# Nanobody mutations against ribosome-binding factor A

The target is ribosome-binding factor A: MPGCISSTTKWKYTEGQVASPQRISRVRGQLLRELTDIVGRMKDPRLQLVQVVDVELSADMSYATIFVSTLGDADDKKQALQGMQRGLGFIRREIAQRMRLRYAPQLRIAYDDTSERAARLTALIDSLGGTQHG

The starting nanobody, numbered sequentially rather than by an antibody scheme: QVQLQESGGGLVQPGGSLRLSCAASGFPGEILGMSWVRQAPGEGREWVSAISLSTGRPYYADSVKGRFTIARDNVKNTLYLLMDSLKSDDTAVYYCARLVITDDPYLGDWIWGQGTQVTVSS

Here is the predicted structure of the unmutated complex.
Amino acid sequence: MPGCISSTTKWKYTEGQVASPQRISRVRGQLLRELTDIVGRMKDPRLQLVQVVDVELSADMSYATIFVSTLGDADDKKQALQGMQRGLGFIRREIAQRMRLRYAPQLRIAYDDTSERAARLTALIDSLGGTQHG
Amino acid sequence: QVQLQESGGGLVQPGGSLRLSCAASGFPGEILGMSWVRQAPGEGREWVSAISLSTGRPYYADSVKGRFTIARDNVKNTLYLLMDSLKSDDTAVYYCARLVITDDPYLGDWIWGQGTQVTVSS
Repeated sequence: MPGCISSTTKWKYTEGQVASPQRISRVRGQLLRELTDIVGRMKDPRLQLVQVVDVELSADMSYATIFVSTLGDADDKKQALQGMQRGLGFIRREIAQRMRLRYAPQLRIAYDDTSERAARLTALIDSLGGTQHG
Repeated sequence: QVQLQESGGGLVQPGGSLRLSCAASGFPGEILGMSWVRQAPGEGREWVSAISLSTGRPYYADSVKGRFTIARDNVKNTLYLLMDSLKSDDTAVYYCARLVITDDPYLGDWIWGQGTQVTVSS
């Protein structure tokens, strides 16, 4: 087999550099579940009403955008975004640990306050079961 | 060993009212937040209402705003949900939940009650 080491360097790392749509969808689903759990348990008071609604993952999985919603007035929403932003370092480390990633995606926060996304969040909370402790 | 117990559910006609209670026993320490969550048959859990322990401010999902009232009795260590103008869509098991402080510097733990059934039907 010519160049097993050359095979390794000849690997375009299609799996590691540009993931298949199926792998992106699976990783996105795991990421959404873990983010929902992490954010829902954070002790920062600004995050008490924050709900993770959705996550978008880039094709190379180097970036993720966390869409959040909160129930409250404009001041509550501002506090929520500030709390999320300040917690991103911790959230990223937690994701890397739980998903056993060598490098977690860089995280960005976006606000989303649509009824459809709120209903979707309710369904997602149920899928987590609230019993995963570990 | 902290336990939460909901009560006050039952069968009620549309337009009726109920008051749910959530009593806590053996509560050890600081609570970060208190909330009500419901689960309709065959559906996911839906966040209903919460109360901030730092400000006392109540929060409600849009689906219940103006009809439900959350309240807390600190002396009895009891959380309440007063439900008015009940609709068939409100049929669900209602859970109370508390986020409690742990040794982890960033994360608390959710403690859940066993739930109380609310059925709205003619």

All structures are computed, and each effect reflects a model's rating of the interface rather than a measurement.

## D to P at position 104

The first candidate changes D to P at position 104, in the nanobody's CDR3 loop, and is predicted to bind worse than the start. Proline removes a charge and restricts the backbone, but neither design is placed reliably on the target, so no contact explains the result. The start remains the current lead.

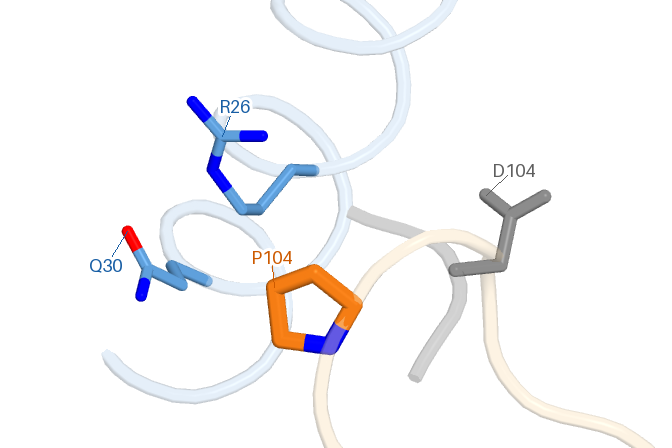
D to P at position 104 near target R26 and Q30, with the old binder overlaid on the new pose (old side chain gray, new orange, target blue). Here and below, any dashes link polar atoms that lie close in one sampled model; the text follows the consensus of the predictions, so the two can differ.

## R to Y at position 57 and T to Q at position 102

Pairing R to Y at position 57, in CDR2, with T to Q at position 102, in CDR3, is predicted to impair binding. The pose stays uncertain, and the two effects cannot be separated. Neither mutation is kept.

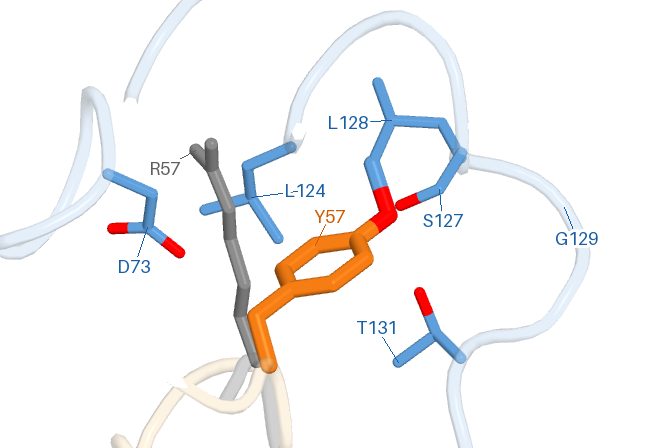
R to Y at position 57 near target D73, L124, S127 and L128, with the old binder overlaid on the new pose.

## L to W at position 107

Changing L to W at position 107, in CDR3, gives worse predicted binding than the current lead. The side chain becomes larger and aromatic, but without a dependable pose there is no basis for blaming a clash.

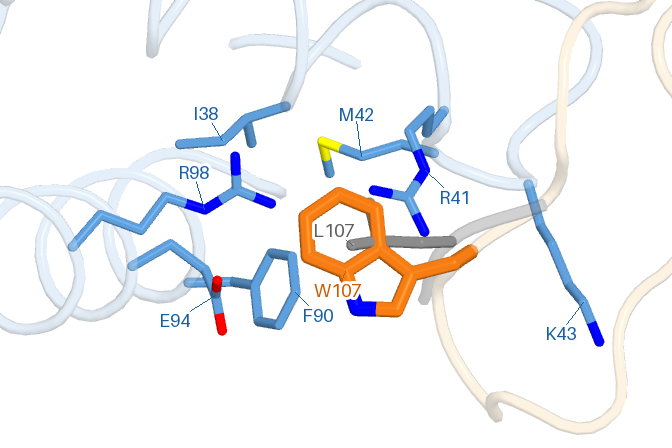
L to W at position 107, with target R41, M42, K43 and F90.

## L to I at position 107

The candidate with L to I at position 107 is predicted to bind worse. Isoleucine keeps leucine's size and hydrophobicity while branching closer to the backbone. Shape may therefore matter, though the contacts are unresolved.

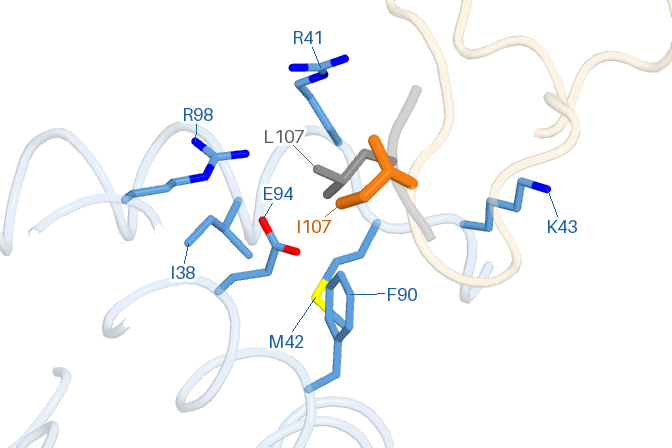
L to I at position 107, with target R41, M42, K43 and F90.

## Y to K at position 106 and L to V at position 107

Together, Y to K at position 106 and L to V at position 107 are predicted to impair binding. CDR3 trades a ring for a charge and shortens the neighboring side chain. With no settled placement, the cause remains open.

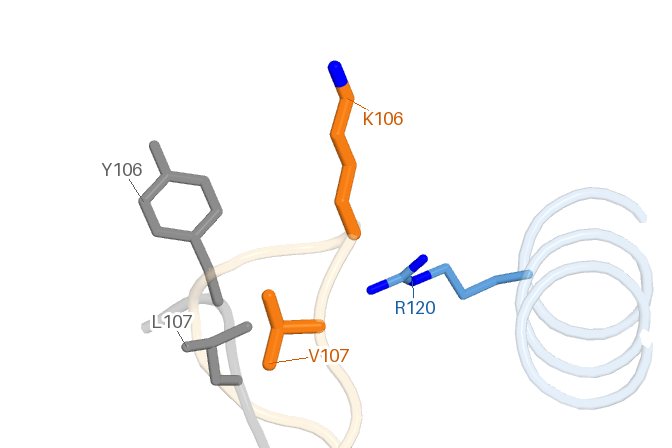
Y to K at position 106 and L to V at position 107 near target R120, with the old binder overlaid on the new pose.

## L to K at position 107

With L to K at position 107, the nanobody is predicted to bind worse. A flexible, charged side chain replaces a hydrophobic one, but the modelled complex is too uncertain to show what either touches.

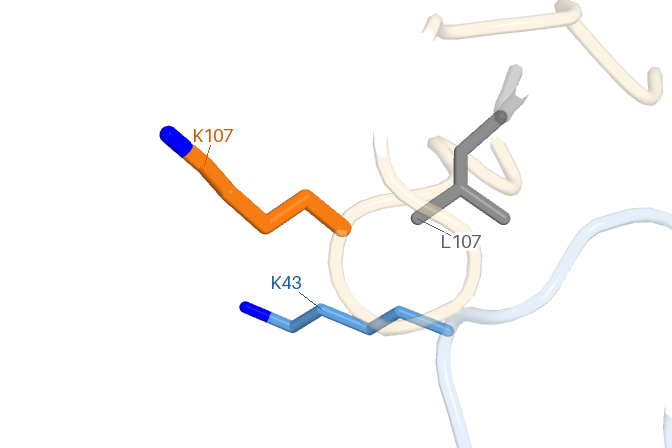
L to K at position 107 near target K43, with the old binder overlaid on the new pose.

## D to G at position 104

Mutating D to G at position 104 is predicted to impair binding, so the start is still the current lead. No trustworthy contacts are available. Since flexible glycine and rigid proline both fall short, the aspartate side chain itself may help the loop.

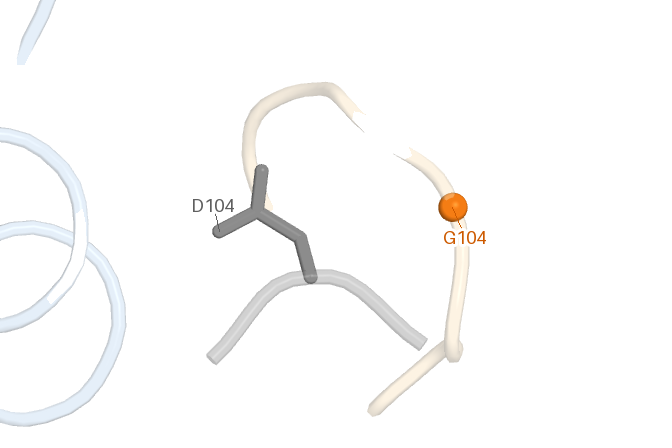
D to G at position 104, with the old binder overlaid on the new pose and no target residue close enough to draw.

## I to D at position 101

Changing I to D at position 101, in CDR3, is predicted to improve binding greatly. The nanobody, previously without a reliable placement, now has a defined pose in which its D101 forms a salt bridge with target K43. A carboxylate complements lysine's positive charge as isoleucine cannot, which plausibly anchors the loop. This candidate becomes the current lead.

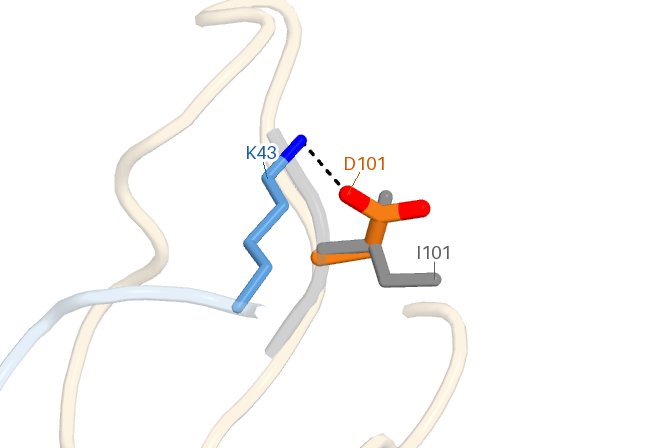
I to D at position 101, with target K43.

## L to P at position 107

The candidate carrying L to P at position 107 is predicted to bind far worse and is dropped. In the current lead, nanobody L107 nestles against target R41, M42 and F90; with proline, the pose becomes uncertain. Leucine suits the nonpolar methionine and phenylalanine, whereas proline probably covers less of them and may distort the loop.

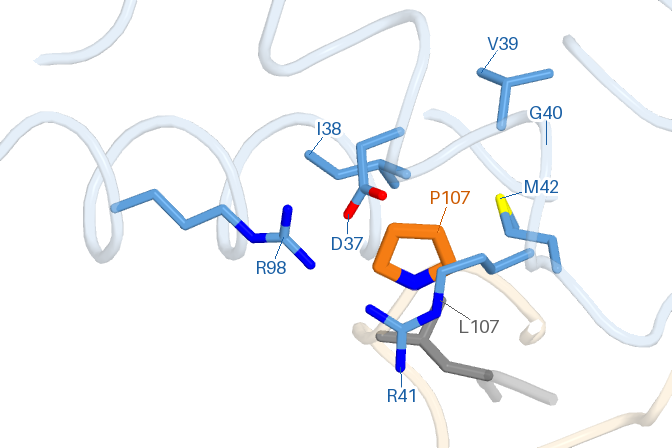
L to P at position 107, overlaid on the earlier pose, with target I38, R41, M42 and R98.

## W to R at position 110

A large improvement in binding is predicted for W to R at position 110, in CDR3. Both residues hydrogen-bond to the backbone of target G40, so that contact does not explain the gain. Elsewhere, nanobody L99 now rests against target R41, suggesting that removing the bulky ring lets the loop settle differently. The current lead now carries D101 and R110.

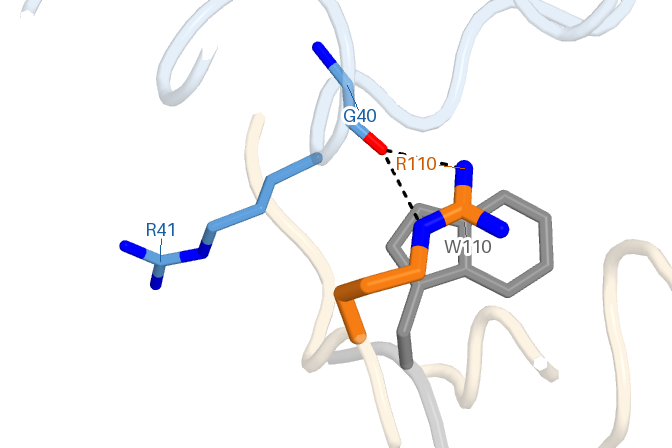
W to R at position 110, with target G40 and R41.

## R to Q at position 110

Changing R to Q at position 110 leaves predicted binding about the same. Glutamine loses the hydrogen bond to target G40 and only grazes target G40 and R41, while nanobody W47 gains contact with target V50. Neither the bond nor the positive charge appears essential, so arginine's advantage over tryptophan may lie in being slender, flexible and polar. The current lead keeps R110.

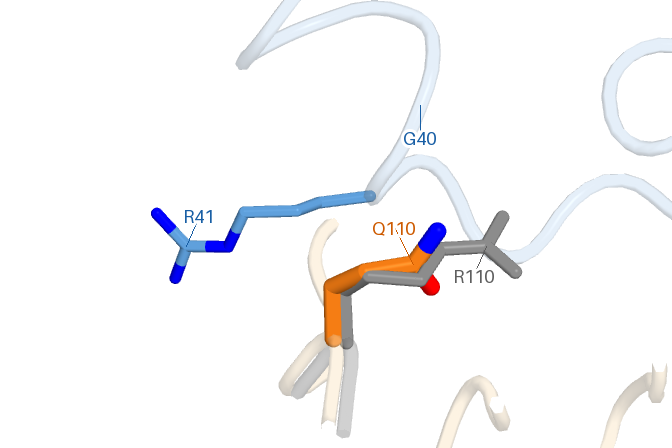
R to Q at position 110, with target G40 and R41.

## Y to V at position 106

Mutating Y to V at position 106 is predicted to impair binding severely. Nanobody Y106 lies against target F90 and shares a backbone-to-backbone hydrogen bond with target K43; the valine candidate has no dependable pose. Short, branched valine probably cannot reproduce the aromatic packing and may also shift the backbone. Y106 stays.

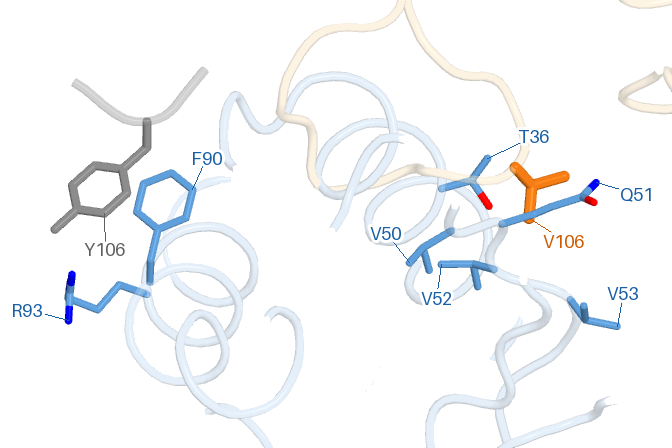
Y to V at position 106, overlaid on the earlier pose, with target residues including F90 and R93.

## D to E at position 101

With D to E at position 101, predicted binding is essentially unchanged. Glutamate preserves the salt bridge to target K43 and also packs against that lysine, while nanobody W47 picks up target V50. The charge seems to matter more than side-chain length. D101 remains in the current lead.

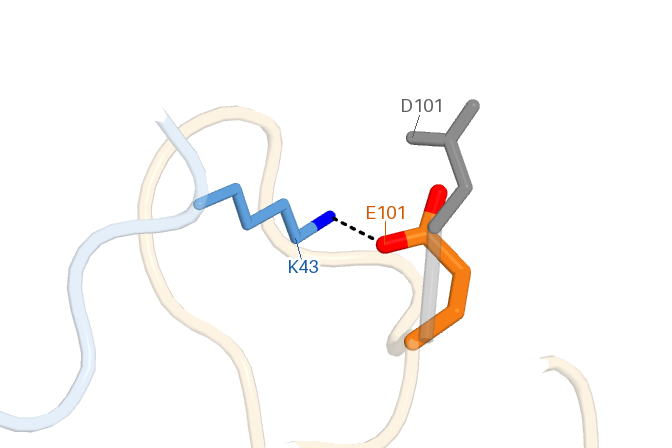
D to E at position 101, with target K43.

## T to D at position 102 and Y to L at position 106

The candidate combining T to D at position 102 with Y to L at position 106 is predicted to bind much worse and is set aside. In the current lead, both residues hydrogen-bond through their backbones to target K43, and Y106 also meets target F90. After the mutations, the nanobody cannot be placed reliably. Loss of the ring would fit the valine result, but another acid beside nanobody D101 could also disturb the loop.

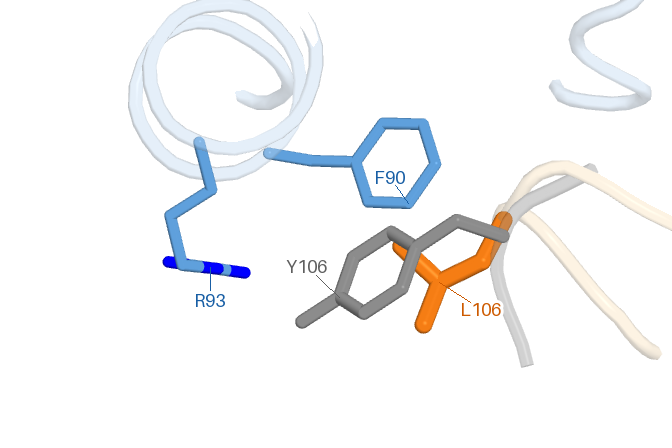
Y to L at position 106, with target F90 and R93.

## G to W at position 108

Changing G to W at position 108, in CDR3, is predicted to impair binding sharply. Nanobody G108 uses its backbone to hydrogen-bond with target R41, including that residue's main chain, while tryptophan leaves the pose unresolved. This close approach probably depends on glycine's small size or backbone freedom. G108 is retained.

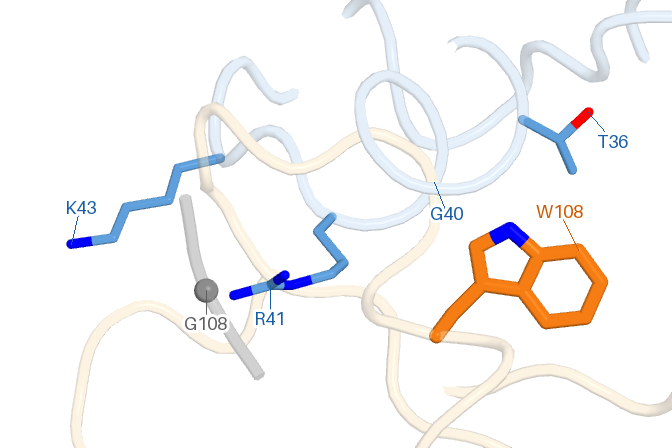
G to W at position 108, overlaid on the earlier pose, with target T36, G40, R41 and K43.

## E to R at position 30 and S to L at position 52

Combining E to R at position 30, in CDR1, with S to L at position 52, in CDR2, is predicted to improve binding, and both are carried forward. Position 30 has no consistent target contact before or after. Nanobody S52 has none either, but L52 reaches target P45, Q48 and L49, a largely nonpolar patch suited to leucine. That packing is a plausible contributor, although neither mutation is tested alone.

The surrounding contacts also shift. In the nanobody framework, W47 gains a backbone hydrogen bond to target Q51, Y60 pairs backbones with target G72, and D62 forms a salt bridge with target K77. Nanobody R57 loses its salt bridge to target D73, and nanobody Y59 no longer lies against target G72.

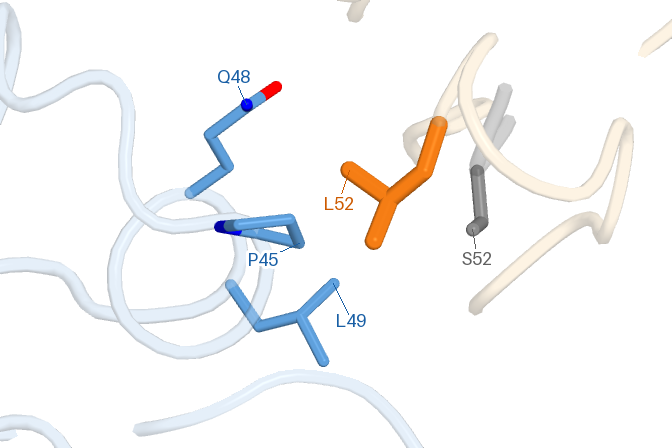
S to L at position 52, with target P45, Q48 and L49.

## The resulting nanobody

The best design overall carries R30, L52, D101 and R110, and is predicted to bind far better than the start, with a confidently modelled interface.

Its sequence: QVQLQESGGGLVQPGGSLRLSCAASGFPGRILGMSWVRQAPGEGREWVSAILLSTGRPYYADSVKGRFTIARDNVKNTLYLLMDSLKSDDTAVYYCARLVDTDDPYLGDRIWGQGTQVTVSS

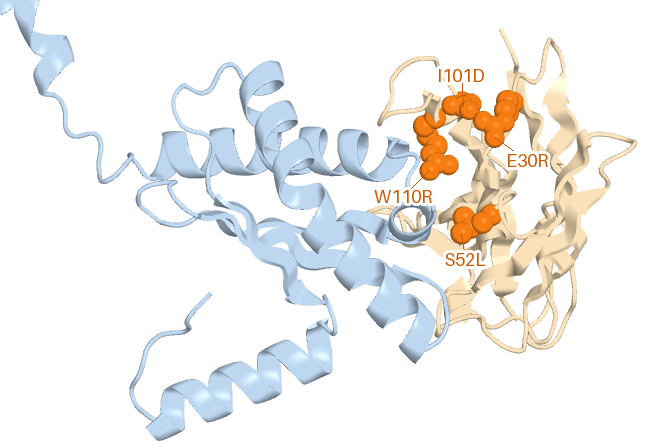
The whole final complex, with the target pale blue, the nanobody pale orange and side chains that differ from the start as orange spheres.

## What the target wants from a binder

The predictions favor a CDR3 that follows the target from G40 to K43. Nanobody position 101 calls for an acid, D or E, facing target K43, while nanobody D109 pairs with target R41. Aromatic Y106 and aliphatic L107 cover target F90, and G108 brings the loop backbone close to target R41. At nanobody position 110, flexible, polar R or Q is preferred.

Beyond CDR3, the favored design places nanobody W47, L52 and Y59 around target L49, suggesting a preference for hydrophobic or aromatic side chains there. Nanobody R57 and D62 add salt bridges to target D76 and K77, respectively, though the individual value of these contacts is untested.

The predictions disfavor isoleucine at nanobody position 101, tryptophan at 108 or 110, proline or glycine at 104, loss of the ring at 106, and every replacement tried for L107.